The target is a DUF6916 family protein from Sphingomonas, or possibly one domain of it.

Target sequence: MTEAMVAIERFAPCVGQAFSIGDAPDGPALKLVEASPLTAHGNAVRAPFVLLFQSAHVPMLQQASYRLANPTAGTLDIFLVPVGRDAAGTLYEAVFN

Starting minibinder sequence: SVYFIEEEFLDKILNLSDELSYKELRKLLRELPFYEFSVLVFGELKRKDVEAKEVIKEIIRRIKEKGGKVTEEELVEIMREVVEKFLQ

Modelled complex:
């Protein structure tokens, strides 16, 4: 049984919206800047996709799982990898396969 | 698992301009069957402040040398070897 209802459709309406980290009282907000499908290869159980988040928060979040919440997407644990930055802050990838 | 990547797509990545941003580069890389591994490489390189584009291109060159066909084990070994080369 796959993790129920963790599909790109849960996040696509949230592009442009902020996600909070529920365990930090003054924690960073992460803006969801992209939700994109990935090409499925082999015997994928779920349609794969990626989320790109961005935050100006410093210090940069370490690579780890974070409990993220958004009023539309709800609350879930998401593994974030810091991968780059631009003028708006650090970019974080979350891959769902 | 065995990954098959078309030579034309490998060449497209290898011919990327050095001036492309991370966001532009990722649009191409997310088409790869092993994109999740690429993200882990990016995370490691970001932690070490190493230019990811050249590391990714070297990985792609080695995949092309194998005719675009690599097992998961071969891919992991290629990635390990290339990252070690750039982090020495």
């Amino acid at each position: 049984m796959t993790e129920a209802m963790v599909a790109i459709e849960r996040f696509a309406p949230c592009v442009g919206q902020a996600f909070s980290i529920g365990d930090a009282p003054d924690g960073p907000a992460l803006k969801l800047v992209e939700a994109s499908p990935l090409t499925a290869h082999g015997n994928a159980v779920r349609a794969p996709f990626v989320l790109l988040f961005q935050s100006a928060h410093v210090p940069m979040l370490q690579q780890a799982s974070y409990r993220l919440a958004n009023p539309t997407a709800g609350t879930l644990d998401i593994f974030l990898v810091p991968v780059g930055r631009d003028a708006a802050g650090t970019l974080y990838e979350a891959v769902f396969n | 698992s065995v990954y098959f990547i078309e030579e034309e797509f490998l060449d497209k990545i290898l011919n990327l301009s050095d001036e492309l941003s991370y966001k532009e580069l990722r649009k191409l890389l997310r088409e790869l069957p092993f994109y999740e591994f690429s993200v882990l490489v990016f995370g490691e390189l970001k932690r070490k402040d190493v230019e990811a584009k050249e590391v990714i291109k070297e990985i792609i060159r080695r995949i092309k040398e194998k005719g675009g066909k690599v097992t998961e084990e071969e891919l992991v070994e290629i990635m390990r070897e290339v990252v070690e080369k750039f982090l020495q």

All structures and binding changes here are computational predictions, and none has been confirmed by measurement.

## Round 1

Would Tyr22→Phe/Pro33→Asn/Glu36→Val in the binder be expected to raise or lower binding?

Result: Lower it, most likely. The variant cannot be placed reliably on the target. Originally, the binder's Tyr22 and Glu36 hydrogen-bond to target Glu93 and Asn97 respectively, while loop residue Pro33 rests against target His41. Phenylalanine and valine cannot make those bonds and asparagine loosens the loop, but no single change can be blamed.

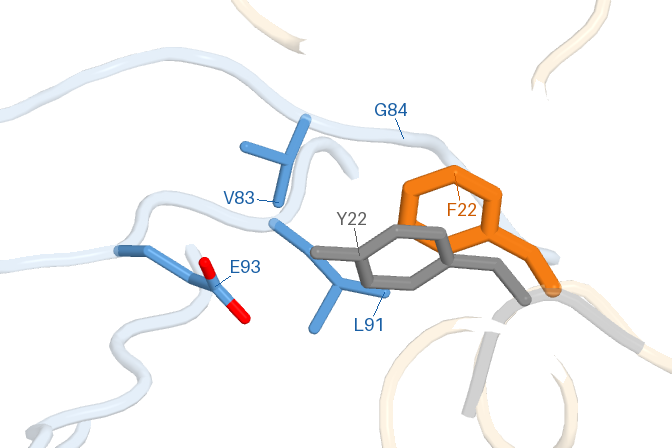
Tyr22→Phe near target Val83, Gly84, Leu91 and Glu93, with the old side chain gray, the new one orange and target residues blue. Here and below, any dashes link polar atoms that lie close in one sampled model; the discussion ignores those that don't recur across predictions.

## Round 2

If Leu32→His/Pro33→His/Tyr35→Leu went into the binder, would the complex be more or less stable?

Result: Less stable, the prediction says. No dependable binding arrangement emerges. The two loop changes replace nonpolar residues beside target His41. In helix 3, leucine cannot reproduce Tyr35's hydrogen bond to target Glu93, and may cover target Leu38 and Val95 less well than the ring does.

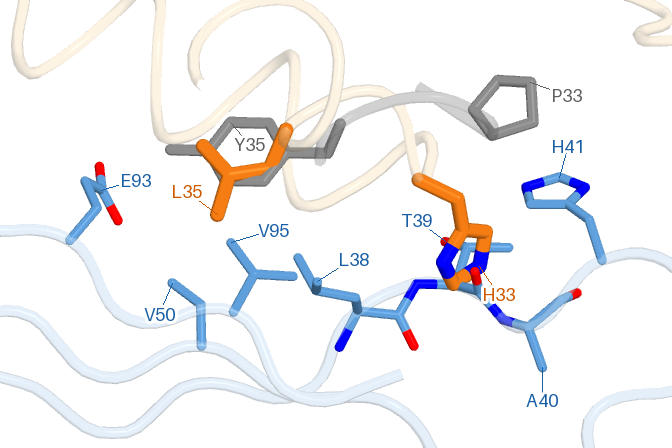
Tyr35→Leu and Pro33→His, overlaid on the parent's pose near target Leu38, His41, Glu93 and Val95.

## Round 3

Is binding preserved in the Leu75→Ile variant?

Result: Preserved and improved, as modelled. Neither residue at this helix 5 position keeps contact with the target. Elsewhere, the binder's Arg47 gains a hydrogen bond to target Gln63, so the effect may be indirect, through the way the helices fit together. This variant becomes the parent sequence, the best so far and the base for further changes.

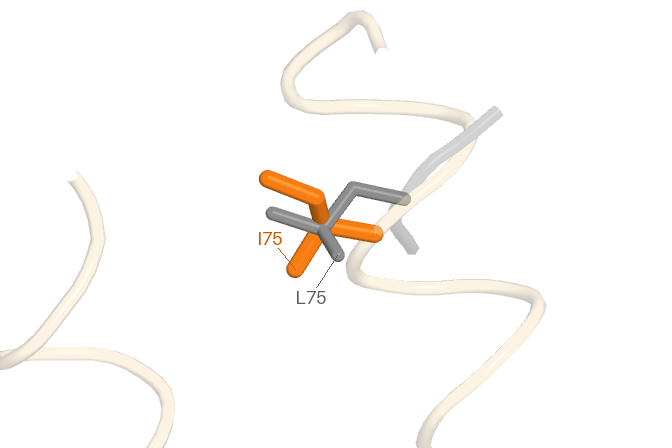
Leu75→Ile, with no target residue near enough to draw.

## Round 4

Does the Arg26→Met/Pro33→Lys/Val39→Ala variant lose affinity for the target?

Result: Yes, the predicted loss is large. Its position on the target becomes uncertain. Methionine cannot form the salt bridges from Arg26, in helix 2, to target Glu34 and Glu93. Alanine offers less surface than Val39, in helix 3, to target Val81, Glu93 and Val95. Either could contribute, as could replacing the proline beside target His41.

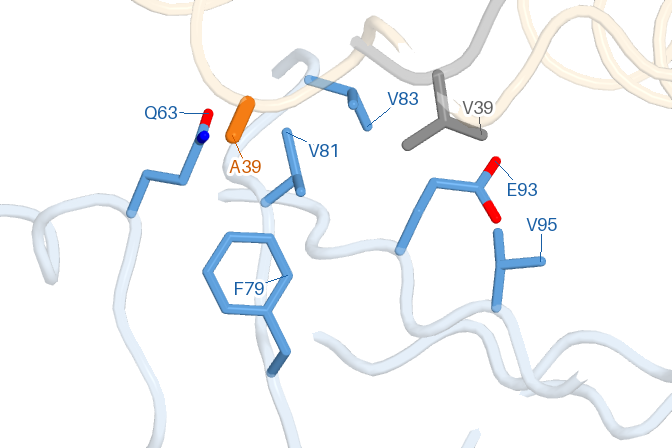
Val39→Ala, overlaid on the parent's pose near target Val81, Glu93 and Val95.

## Round 5

Relative to the parent sequence, would Tyr35→Leu/Leu40→Met/Phe42→Pro be expected to raise or lower binding?

Result: Lower it sharply, most likely. The model finds no trustworthy placement. Leu40 only grazes target Gln63, but the other changes remove aromatic rings that lie against target Leu38 and Val83. Proline also lacks the backbone NH a helix needs, so it may distort helix 3.

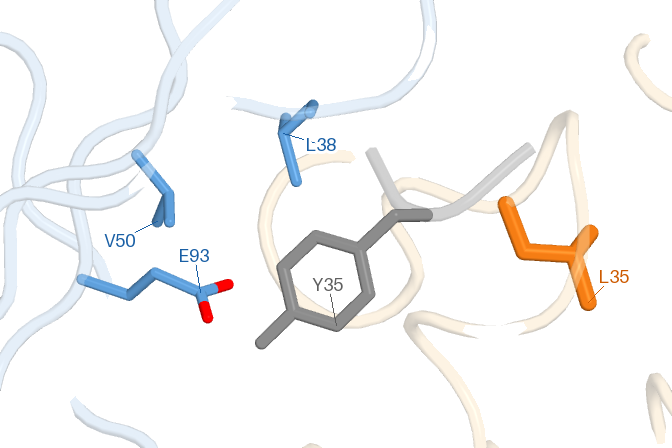
Tyr35→Leu near target Leu38, Val50 and Glu93.

## Round 6

With Glu36→Leu alone, would the complex be more or less stable?

Result: Less stable, by prediction. The parent's Glu36 leans on target Val95 and hydrogen-bonds to target Asn97. Leucine cannot make that bond, but with the variant's placement uncertain, the cause of the decline stays unclear.

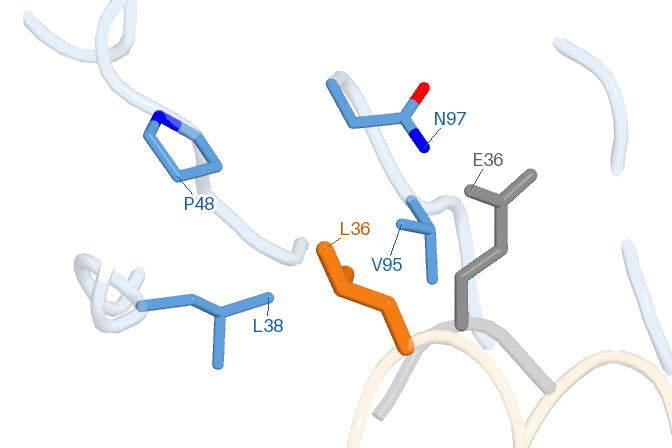
Glu36→Leu near target Leu38, Pro48, Val95 and Asn97.

## Round 7

Is binding preserved in the Lys85→Arg variant?

Result: Yes, essentially preserved in the model. This helix 5 position keeps its positive charge and has no lasting target contact with either side chain. The parent sequence stays as it is.

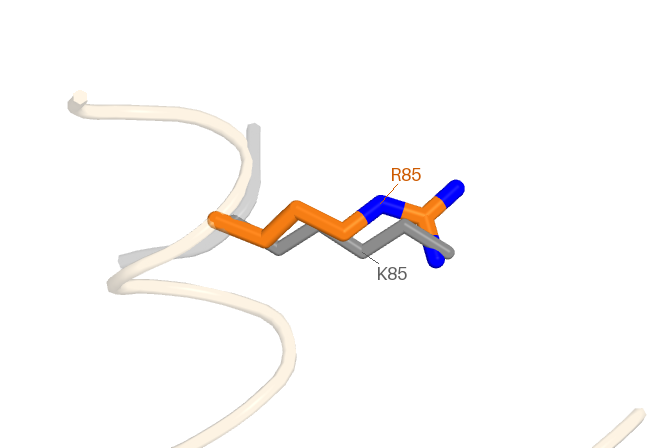
Lys85→Arg, with no target residue close enough to show.

## Round 8

Does the Glu36→Leu/Ser38→Val/Val83→Ile variant lose affinity?

Result: No, it gains a great deal of predicted affinity. Leu36 keeps the contact with target Val95, a fitting nonpolar partner, and gives up the bond to target Asn97. The binder's positions 38 (helix 3) and 83 (helix 5) stay off the interface before and after.

Because Glu36→Leu alone fares worse on the same parent, one or both companion changes must make the difference, perhaps by firming up the binder's fold. All three enter the parent sequence.

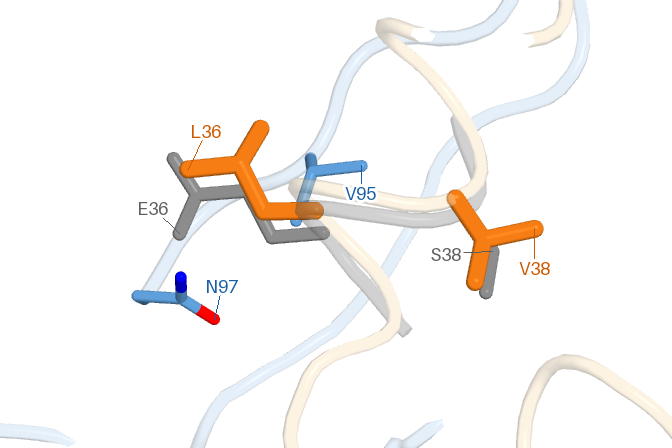
Glu36→Leu and Ser38→Val near target Val95 and Asn97.

## Round 9

Would Glu31→Gln be expected to raise or lower binding?

Result: Lower it considerably, most likely. Glu31, in helix 2, only brushes target Thr39, and glutamine brushes Thr39 and His41. Elsewhere, the binder's Tyr22 loses its contacts with target Val83 and Glu93, while its Arg30 gains a salt bridge to Glu93. The lost negative charge may matter, though the light local contacts do not explain so large a drop.

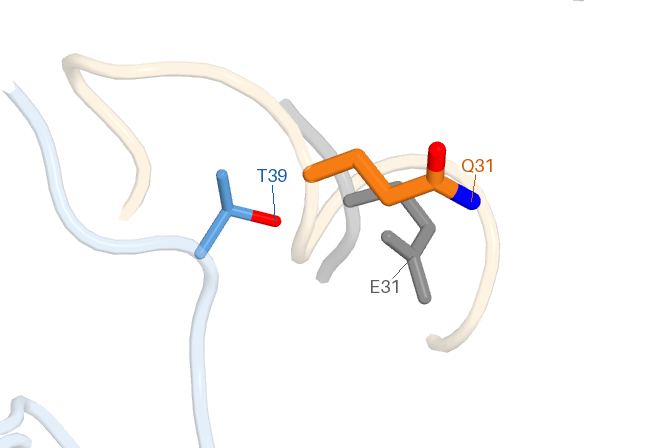
Glu31→Gln beside target Thr39.

## Round 10

If Lys23→Arg/Leu36→Phe/Phe42→Tyr went into the binder, would the complex be more or less stable?

Result: Much less stable, as computed. Lys23, in helix 2, lies against target Leu52 and Leu91 and pairs with target Asp86, whereas arginine pairs with target Glu34 instead. Phe36 reaches target Phe79 as well as Val95, and Tyr42 still meets target Val83. The binder's Arg47 loses its bond to target Gln63. The larger side chains may shift the fit, but their effects cannot be separated.

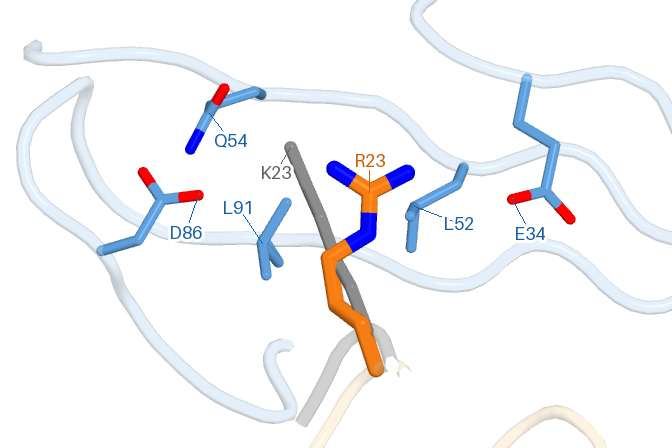
Lys23→Arg near target Glu34, Leu52, Asp86 and Leu91.

## Round 11

Is binding preserved in the Lys23→Asn variant?

Result: No, predicted binding is reduced. Short, neutral asparagine keeps neither lysine's salt bridge to target Asp86 nor its contacts with target Leu52 and Leu91. The binder's Arg26 also loses its salt bridge to target Glu34. New contacts from helix 2 to target Val83 and Glu93 apparently do not compensate.

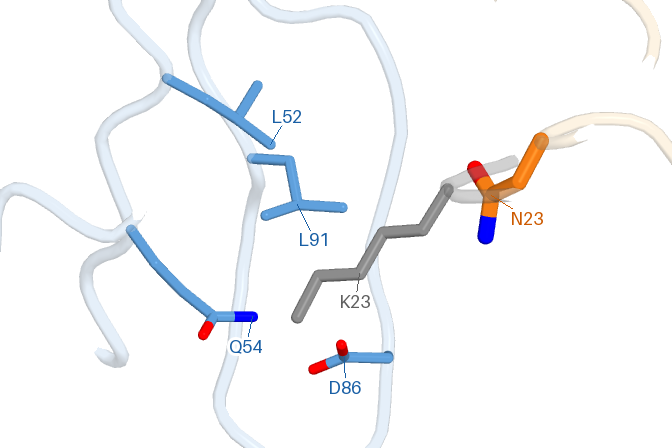
Lys23→Asn near target Leu52, Gln54, Asp86 and Leu91.

## Round 12

Does the Glu31→Leu variant lose affinity?

Result: Yes, a large loss is predicted. Leucine skims target Thr39 much as glutamate does. Further away, the binder's Lys23 leaves target Leu52 and its Arg47 leaves target Gln63, although its Leu40 reaches target Phe79. Both a polar and a nonpolar replacement fare badly, which suggests that the carboxylate itself is useful.

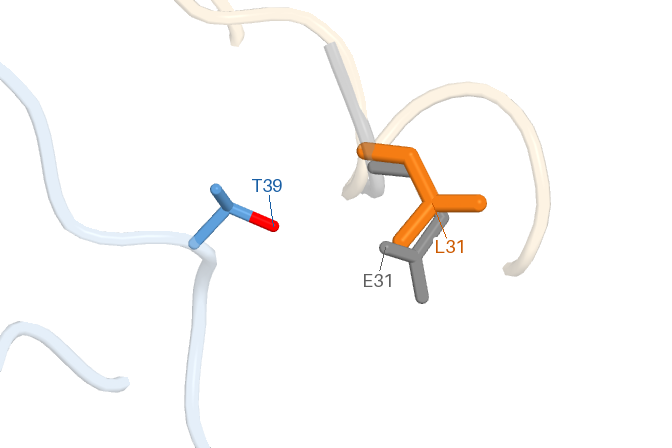
Glu31→Leu beside target Thr39.

## Round 13

Would Tyr22→Asp be expected to raise or lower binding?

Result: Raise it, most likely. Tyr22, in helix 2, touches target Val83, Leu91 and Glu93 and hydrogen-bonds to Glu93, while aspartate holds no target contact. The binder's Lys23 also lets go of target Leu52, Asp86 and Leu91.

In exchange, the binder's Arg26 settles against target Val83 and hydrogen-bonds to its backbone, and its Arg30 meets target Val50. Removing the bulky ring may let helix 2 seat better. Asp22 joins the parent sequence.

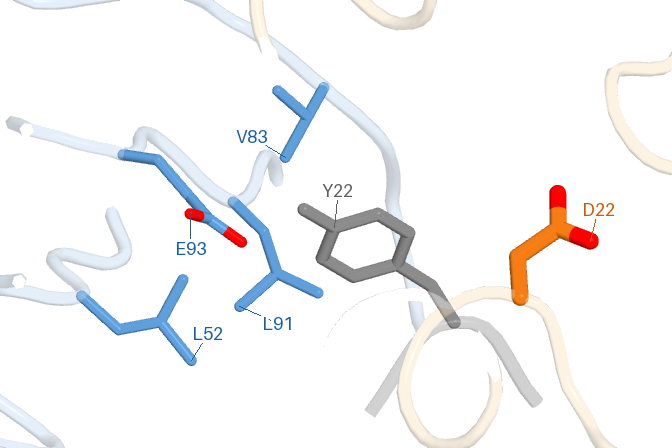
Tyr22→Asp near target Leu52, Val83, Leu91 and Glu93.

## Round 14

With Glu31→Gln/Tyr35→Gln/Gly43→Met, would the complex be more or less stable?

Result: Far less stable, according to the prediction. No convincing placement is found. In the current parent, Glu31 hydrogen-bonds to target Thr39 and, through a backbone bond, to His41. The variant removes that residue's charge, takes Tyr35's ring away from target Leu38 and Val95, and adds bulk where Gly43 passes target Val81, Pro82 and Val83. Glu31→Gln alone hurts an earlier parent, but all three may contribute.

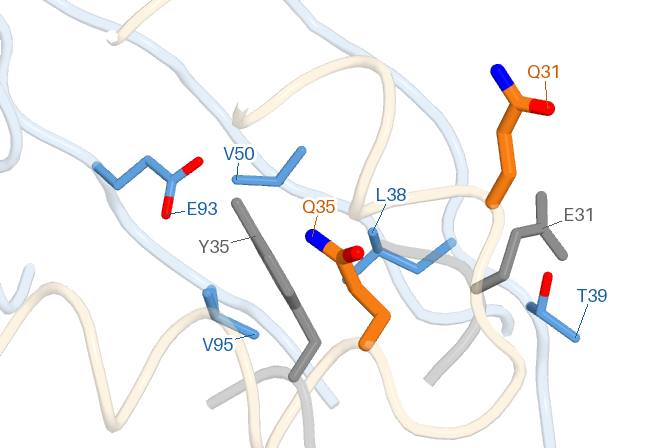
Tyr35→Gln and Glu31→Gln near target Leu38, Thr39, Glu93 and Val95.

## Round 15

Is binding preserved in the Tyr35→Phe variant?

Result: Yes, it is predicted to be essentially preserved. Phenylalanine loses the contact and hydrogen bond with target Glu93, but keeps target Leu38 and Val95 and adds Val50. The ring therefore seems to matter more than the hydroxyl on this nonpolar patch. The parent sequence retains Tyr35.

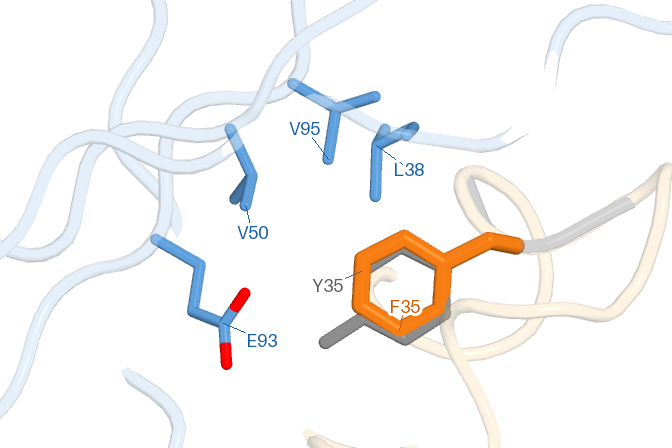
Tyr35→Phe near target Leu38, Val50, Glu93 and Val95.

## Round 16

Does the Leu40→Met variant lose affinity?

Result: Yes, modelled affinity falls. Leu40, in helix 3, now sits against target Phe79, whereas methionine only grazes target Gln63. Branched leucine probably fits the aromatic ring better than the more flexible methionine does.

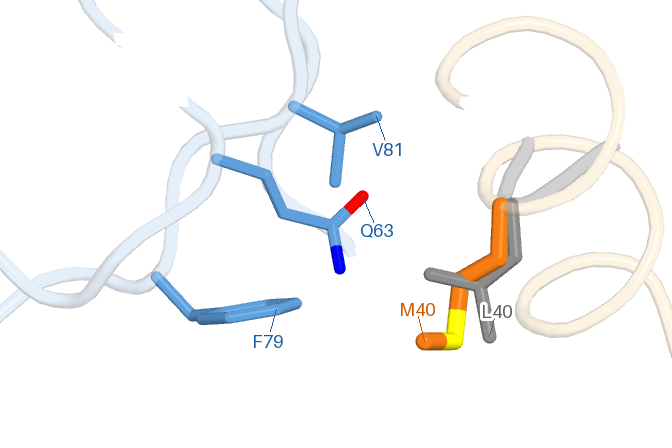
Leu40→Met near target Gln63, Phe79 and Val81.

## Round 17

Would Gly43→Gln be expected to raise or lower binding?

Result: Lower it greatly, most likely. The variant has no reliable placement. Gly43 lies where helix 3 passes close to the target strand carrying Val81, Pro82 and Val83. A long side chain probably has no room there, which also fits the methionine variant of round 14.

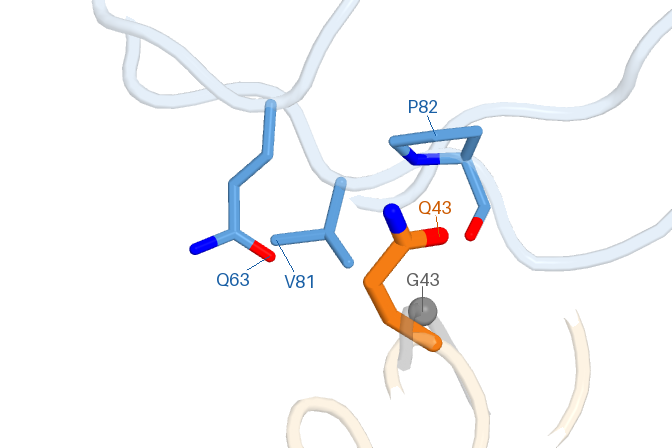
Gly43→Gln near target Gln63, Val81 and Pro82.

## The best design

The round 13 variant is the overall best, with a confidently modelled interface and predicted binding far better than at the start. It carries Tyr22→Asp/Glu36→Leu/Ser38→Val/Leu75→Ile/Val83→Ile.

Final sequence: SVYFIEEEFLDKILNLSDELSDKELRKLLRELPFYLFVVLVFGELKRKDVEAKEVIKEIIRRIKEKGGKVTEEEIVEIMREVIEKFLQ

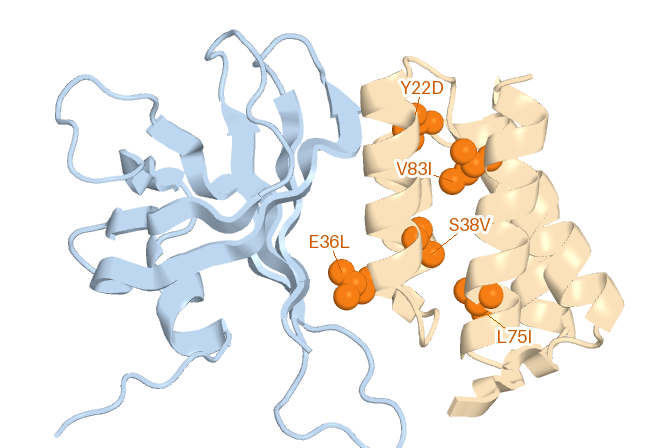
The final complex, with the target pale blue, the binder pale orange and side chains that differ from the start as orange spheres.

## What this target wants

The predictions favor a largely nonpolar face on the binder's helix 3, laid across the target's strands. An aromatic ring at 35 covers target Leu38 and Val95, Val39 meets target Val81 and Val95, Leu40 meets target Phe79, and Phe42 meets target Val83. Leu36 suits target Val95, but is favored only alongside the changes at 38 and 83. Further along, Lys46 lies over target Met60 and Pro82 to Gly84, despite the like charge of target Arg85, and Arg47 bonds to target Gln63.

On helix 2, the favored design has Arg26 and Arg30 pairing with target Glu93 and Glu34 respectively, and Glu31 at target Thr39, followed by loop residue Pro33 against target His41. Both arginines, Pro33, Val39 and Phe42 are never changed alone, so their roles rest mainly on modelled contacts. Aspartate is preferred to tyrosine at 22, and changes away from the interface can help too.

The predictions argue against neutralizing Glu31, putting a long side chain at Gly43, or using methionine at 40 or asparagine at 23. Every variant lacking a ring at 35 also fares worse, though always with other changes present.